User: The target is an ABC transporter domain-containing protein from Pythium insidiosum.

Target sequence: MLFSGTLRFNMDPFNEKNDAELWDVLKKVHLYDVVQRWGCGLEYEIAEKGENLSVGQRQLLCIARALIRESKLWRQ

Starting antibody Fv: VH: EVKLLESGPGLVQPSQTLSLTCTVSGFSLTDFAVSWVRQPPGKGLEWIAAIYGKGGKDYNSALKSRLSINRDTSKSQVFLKMNSLQTEDTAIYFCTRHGVIGAFDYWGPGTMVTVSS VL: DIQMTQSPPSLSASLGDKVTITCQASQDILKNLAWYQQKPGKAPRQLIRYAYKLDLGTPSRFSGSGSGRDFSFSISNVASEDIASYYCLQAEPPYTFGAGTKLEIK

Folding the sequences together gives this model.
Amino acid sequence: MLFSGTLRFNMDPFNEKNDAELWDVLKKVHLYDVVQRWGCGLEYEIAEKGENLSVGQRQLLCIARALIRESKLWRQ
Amino acid sequence: EVKLLESGPGLVQPSQTLSLTCTVSGFSLTDFAVSWVRQPPGKGLEWIAAIYGKGGKDYNSALKSRLSINRDTSKSQVFLKMNSLQTEDTAIYFCTRHGVIGAFDYWGPGTMVTVSS
Amino acid sequence: DIQMTQSPPSLSASLGDKVTITCQASQDILKNLAWYQQKPGKAPRQLIRYAYKLDLGTPSRFSGSGSGRDFSFSISNVASEDIASYYCLQAEPPYTFGAGTKLEIK
Repeated sequence: MLFSGTLRFNMDPFNEKNDAELWDVLKKVHLYDVVQRWGCGLEYEIAEKGENLSVGQRQLLCIARALIRESKLWRQ
Repeated sequence: EVKLLESGPGLVQPSQTLSLTCTVSGFSLTDFAVSWVRQPPGKGLEWIAAIYGKGGKDYNSALKSRLSINRDTSKSQVFLKMNSLQTEDTAIYFCTRHGVIGAFDYWGPGTMVTVSS
Repeated sequence: DIQMTQSPPSLSASLGDKVTITCQASQDILKNLAWYQQKPGKAPRQLIRYAYKLDLGTPSRFSGSGSGRDFSFSISNVASEDIASYYCLQAEPPYTFGAGTKLEIK
């Protein structure tokens, strides 16, 4: 589920990754090219429930969030 | 404070190349995209080109063959070149910053370019 | 490329009127549409982003609505300072403006 806020917040709500890591995750989920054209990149505003994104984009963002959380578990 | 300022030659002759500079402050070109938009006298707005924070570029399809957009991020400058100028290229040229929802939130005052022999 | 059809090309209104301007996109653009005001001799000013969200400093008598292909912009209680040209912008590259609507007070 996506929330009103920045793309950065929706991907990494606990602010645990740096910008390079976030862009790498966007590459892995095939959103890099789209996001870099949004004009303000990671600061792009996500509408409530992701209404300003396509269904496929919303799904790929949820996968990106999950990948970020999985990498946290491995650093322990 | 976010600011954008265009500079250019004012008067140019047909067939020559237009070179415009947009100098920005209050934000980094690596964080925000900048576009050029033009407006012929008495007419509407026409988007021309964009350069994005990661260096990607997009051009107006009808003008693409004559356009080049570039930047120098260390000098906070965005450059537009337009080849093979014609009188219908006479317009005010604006540079503008892309906002958080992809629309243009800050604009320069524009610079007038007249293409005339 | 996405074409934007803006109507009407001009409007004449009395002070206090409500006026409505429309834009139609040639394909679905979700809510990726902005509205701009341009006074003579000035740069455009963004009034509304994401079809309905008023930017900071936009008076509440301005409103926007719509999604998909059909969008509306309204000014309630038109004032003399609203004399301007108004443009919609579809905010996906390659970006496209509507042709504009010139508002005059009669």

Expert: Every structure and effect on binding here is a computed prediction, not a measurement.

User: Numbering runs sequentially along each chain, with H: for heavy, L: for light and no prefix for the target. The first substitution is L:N32→L in CDR-L1, where the asparagine grazes Y44 and N52. Is it beneficial, detrimental or neutral?

Expert: Detrimental, by prediction, so the starting design remains the running best. The variant has no reliable pose to inspect, but a small polar side chain may suit these polar neighbours better than leucine.

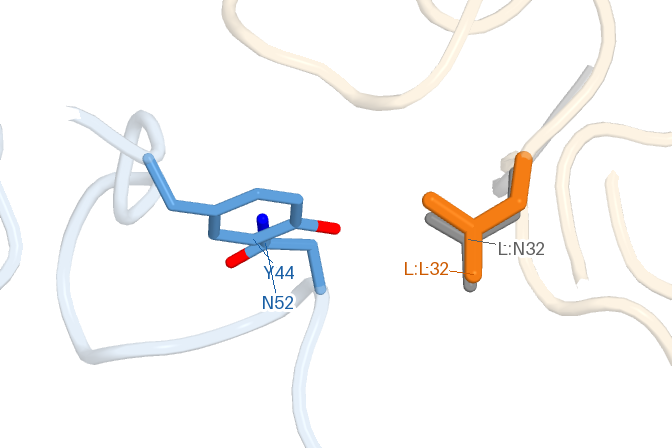
L:N32→L near target Y44 and N52, with the old side chain gray, the new one orange and target residues blue. These views use one predicted model apiece and draw its polar contacts as dashes; the discussion ignores those that don't recur across predictions.

User: L:L30, in the same loop, rests against L53 of the target. Will L:L30→I bind worse?

Expert: No, about equally in the prediction, and it is not kept. Isoleucine only brushes E51 through S54, while H:K54 picks up Y32. Close packing here seems dispensable.

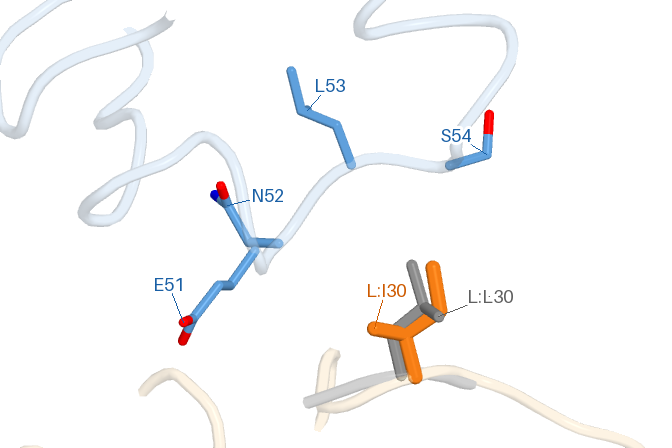
L:L30→I beside target E51, N52, L53 and S54.

User: H:Y52 in CDR-H2 lies against R37, and H:I101 in CDR-H3 against E45. With H:Y52→V and H:I101→Y together, would binding suffer?

Expert: Yes, predicted binding suffers badly, and both are dropped. No dependable pose emerges. Valine may be too short to cover R37, or tyrosine too bulky beside E45; this round cannot separate the two.

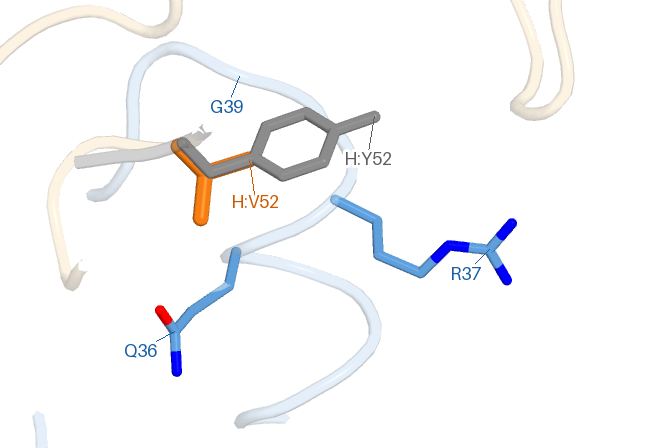
H:Y52→V near target Q36, R37 and G39.

User: Next is H:Y52→K alone, again replacing the ring against R37. Gain, loss or neutral?

Expert: A large predicted loss, so tyrosine stays. The pose is uncertain, but lysine plausibly gives up a flat surface suited to arginine and brings like charges together.

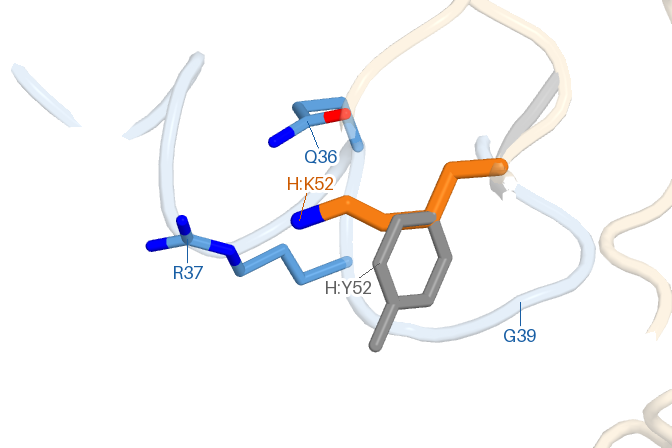
H:Y52→K laid onto the earlier pose, near target Q36, R37 and G39.

User: L:K53 in CDR-L2 forms a salt bridge with E45. After L:K53→N, does the binder attach better?

Expert: No, it is predicted to attach far less well, and lysine stays. No convincing pose is found. Asparagine is shorter and uncharged, so it probably cannot replace lysine opposite the glutamate.

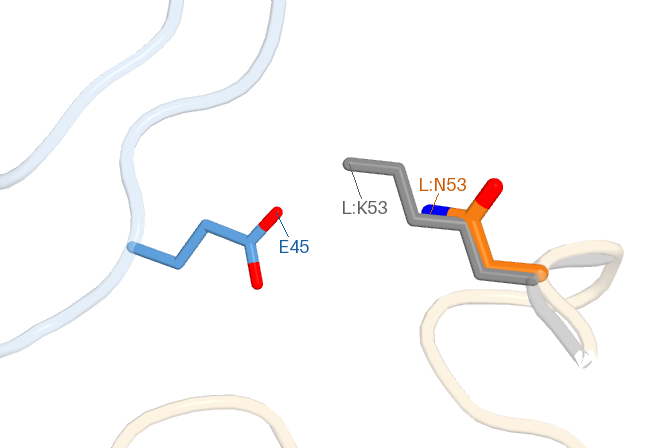
L:K53→N laid onto the earlier pose, near target E45.

User: H:G56 in CDR-H2 makes only faint contact with Q36. What happens to binding with H:G56→L?

Expert: It is predicted to go up, and this becomes the running best. Leucine lies against D33, Q36 and R37 on a target helix. The backbones of H:K54, H:G55 and H:L56 now hydrogen-bond to Q36, and H:K54 reaches Y32.

L:Y50 loses its contact with A47 and its hydrogen bond to the N52 backbone. Filling the space beside the helix and seating the loop there apparently outweighs that cost.

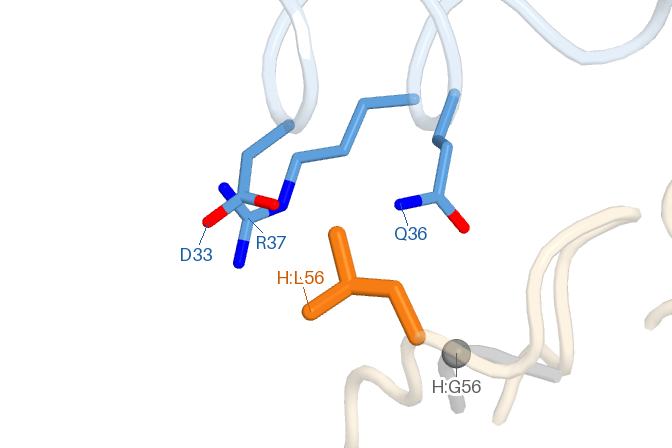
H:G56→L with target D33, Q36 and R37.

User: H:G53, in the same loop, also just skims Q36. Is H:G53→I beneficial, detrimental or neutral?

Expert: Beneficial, as modelled, and it joins H:L56 in the running best. Isoleucine reaches W23, probably burying some of a hydrophobic ring that glycine has no side chain to cover.

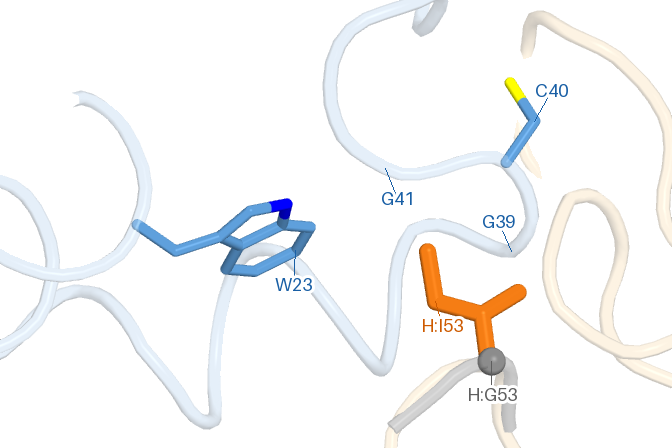
H:G53→I near target W23, G39, C40 and G41.

User: H:D31 in CDR-H1 lightly brushes G39 and C40. Is H:D31→G going to bind worse?

Expert: No, predicted binding is about equal, and aspartate stays. Glycine makes the same faint contacts, suggesting the side chain adds little. The L:K53 salt bridge to E45, absent from the running best by now, reappears without a net benefit.

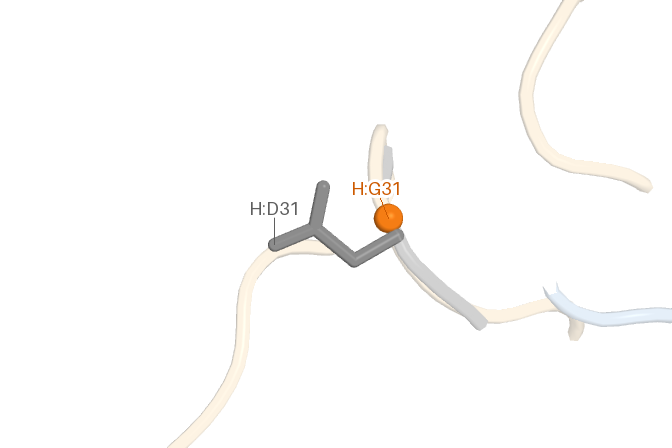
H:D31→G, with no target residue close enough to be drawn.

User: If H:I53→V shortens the side chain resting on W23, would binding suffer?

Expert: No, it is expected to hold steady, and the running best keeps isoleucine. Valine still meets W23, so either branched hydrophobic residue seems sufficient.

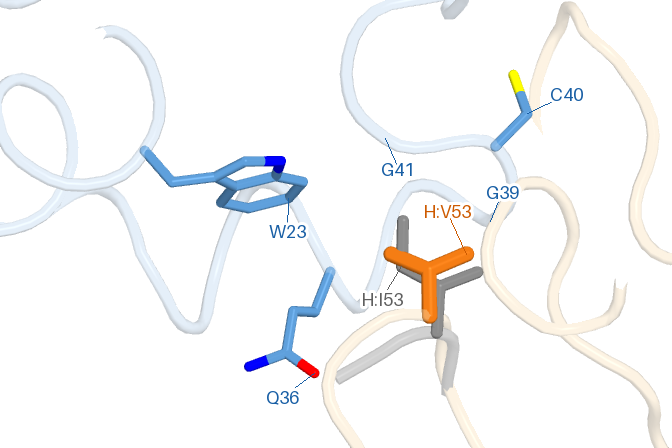
H:I53→V near target W23, Q36 and the G39 to G41 loop.

User: Now H:Y52→H comes with H:G99→I. The tyrosine currently covers Q36 and R37, and the CDR-H3 glycine grazes W38 and C40. Gain, loss or neutral?

Expert: A large predicted loss, and neither is kept. Histidine retains the packing and hydrogen-bonds to the Q36 backbone, while the new isoleucine makes only light contact. H:V100 moves from C40 to Y44, H:I101 gains packing and a backbone hydrogen bond with W38, and H:A33 and H:H98 stop packing against G39.

The weakened hold on G39 and C40 may explain the loss, though neither substitution can be singled out.

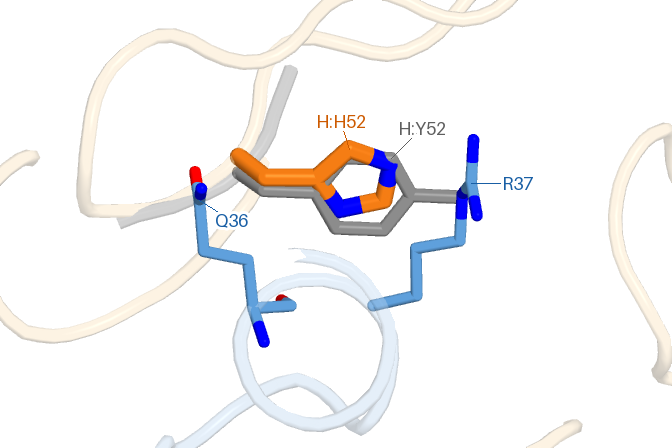
H:Y52→H with target Q36 and R37.

User: Framework residue L:R49 starts out salt-bridged to E45 but only grazes it in the running best. After L:R49→N, does the binder attach better?

Expert: No, about as before in the prediction, so arginine stays. Asparagine makes no consistent target contact, and there is probably little left to lose here.

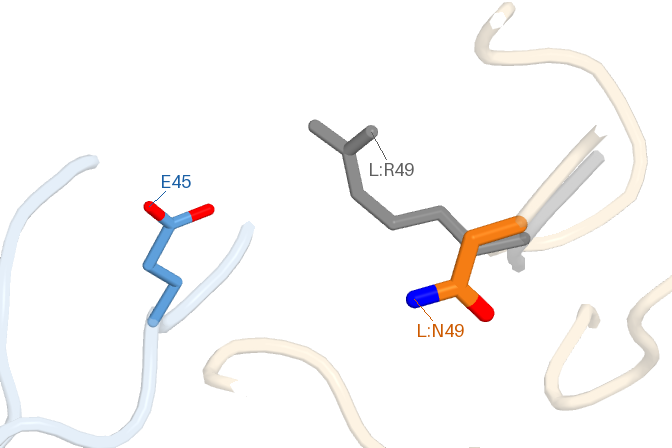
L:R49→N near target E45.

User: What happens with H:Y52→D, replacing the ring that covers Q36 and R37?

Expert: Predicted binding falls steeply, and it is discarded without a trustworthy pose. Aspartate could in principle pair with arginine, yet it fares badly, as lysine does. That suggests the broad ring matters more than charge.

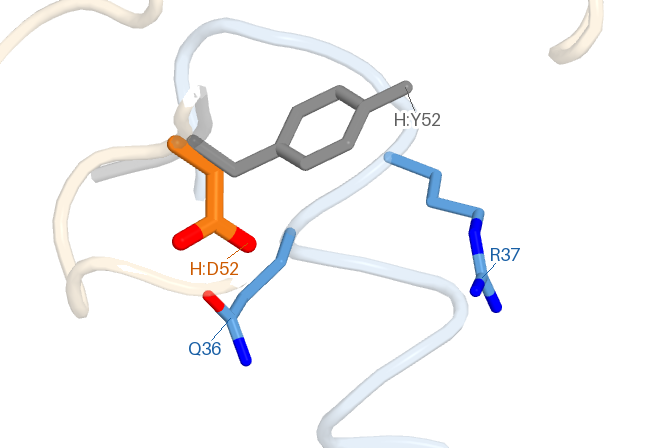
H:Y52→D laid onto the earlier pose, near target Q36 and R37.

User: H:I101→L and H:D105→S come together in CDR-H3. The isoleucine rests on E45, and the aspartate has no lasting target contact. Beneficial, detrimental or neutral?

Expert: Beneficial in the prediction, and both enter the running best. Leucine still rests on E45 and serine stays off the target, so the contacts do not explain the gain. Neither substitution can take the credit alone.

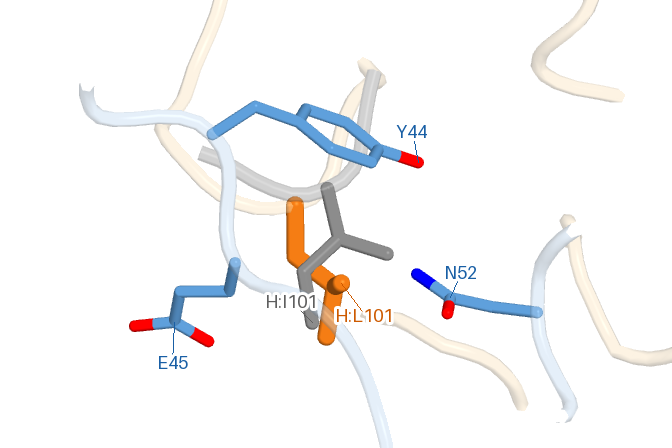
H:I101→L near target Y44, E45 and N52.

User: H:L56 lies along D33, Q36 and R37, and L:P93 in CDR-L3 touches R37. Will H:L56→H with L:P93→W bind worse?

Expert: Yes, far worse by prediction, and both are dropped. Histidine keeps the backbone hydrogen bond to Q36 and bonds to R37, but loses leucine's packing. Tryptophan sits against R37 and L:Y95 bonds to that arginine's backbone, while H:D58 stops packing on it.

The new hydrogen bonds may not repay the lost packing, or tryptophan may crowd the site.

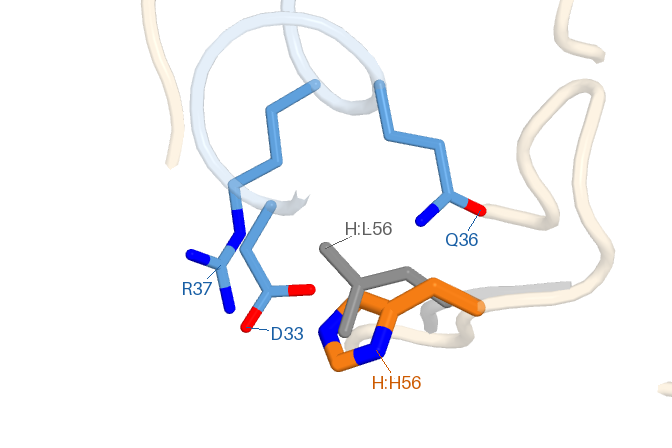
H:L56→H with target D33, Q36 and R37.

User: H:G102 in CDR-H3 just brushes W38 and Y44. With H:G102→P, would binding suffer?

Expert: Yes, it is predicted to suffer, so glycine stays. Proline does pack against Y44, but its rigid ring may deny the loop a backbone shape that glycine allows.

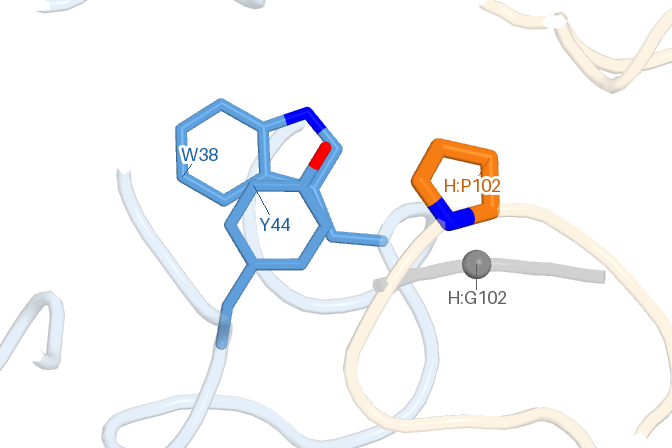
H:G102→P near target W38 and Y44.

User: H:A33 in CDR-H1 sits against G39 with a backbone-to-backbone hydrogen bond, and H:I53 rests on W23. Is H:A33→T with H:I53→Q a gain, loss or neutral?

Expert: A large predicted loss, and neither is kept. Threonine only skims Q36 and G39, without the hydrogen bond, and glutamine leaves W23 for Q36. H:D58 loses its packing on R37, H:H98 its packing on G39, and H:V100 its backbone bond to E45.

Extra bulk may prise the binder off G39, and glutamine probably suits W23 poorly, but their shares are unknown.

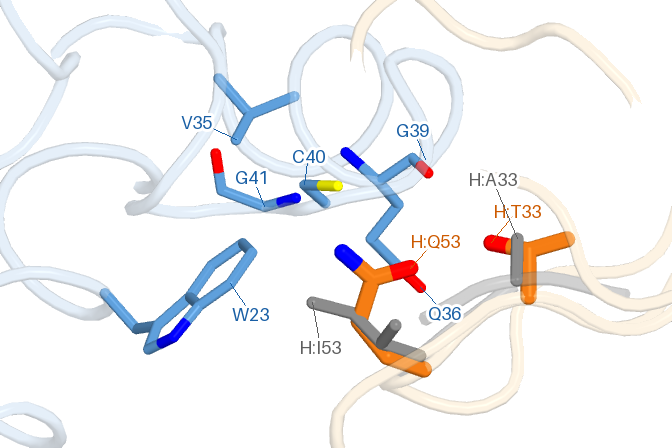
H:I53→Q and H:A33→T near target W23, Q36, G39 and C40.

User: Which design comes out best overall?

Expert: The one carrying H:G53→I, H:G56→L, H:I101→L and H:D105→S. It has a confidently modelled interface and is predicted to bind far better than the start.

Its sequence: VH: EVKLLESGPGLVQPSQTLSLTCTVSGFSLTDFAVSWVRQPPGKGLEWIAAIYIKGLKDYNSALKSRLSINRDTSKSQVFLKMNSLQTEDTAIYFCTRHGVLGAFSYWGPGTMVTVSS VL: DIQMTQSPPSLSASLGDKVTITCQASQDILKNLAWYQQKPGKAPRQLIRYAYKLDLGTPSRFSGSGSGRDFSFSISNVASEDIASYYCLQAEPPYTFGAGTKLEIK

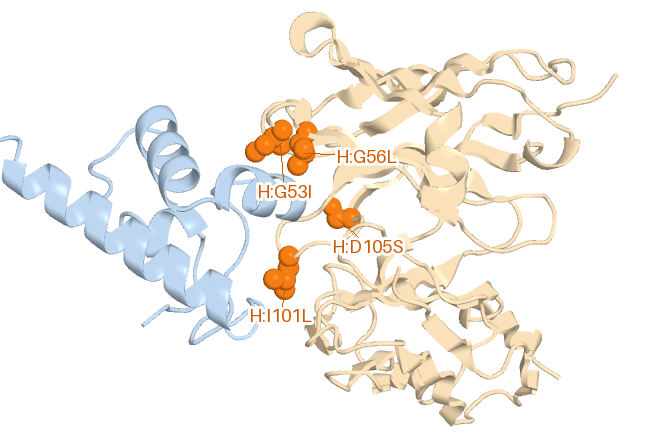
The whole final complex, with the target pale blue, the binder pale orange and side chains that differ from the start as orange spheres.

User: What does this target want from a binder?

Expert: The predictions favor close packing by CDR-H2 against the target's helices: isoleucine or valine at H:53 for W23, leucine at H:56 along D33, Q36 and R37, and backbone hydrogen bonds to Q36. R37 is best served by tyrosine at H:52, with H:D58 supplying a salt bridge and L:P93 alongside.

On the adjoining loop, the favored design holds G39 with a small H:A33 and with H:H98, and C40 with H:F32. Aliphatic H:V100 and H:L101 lie against E45, the valine also pairing with its backbone. H:D31, L:L30 and L:R49 tolerate the substitutions tried.

The predictions disfavor lysine or aspartate at H:52, proline at H:102, leucine at L:32 and asparagine at L:53, even though the L:K53 salt bridge is absent from the best design. Paired substitutions that loosen the hold on G39, or trade hydrophobic residues at H:53 or H:56 for polar ones, also look best avoided.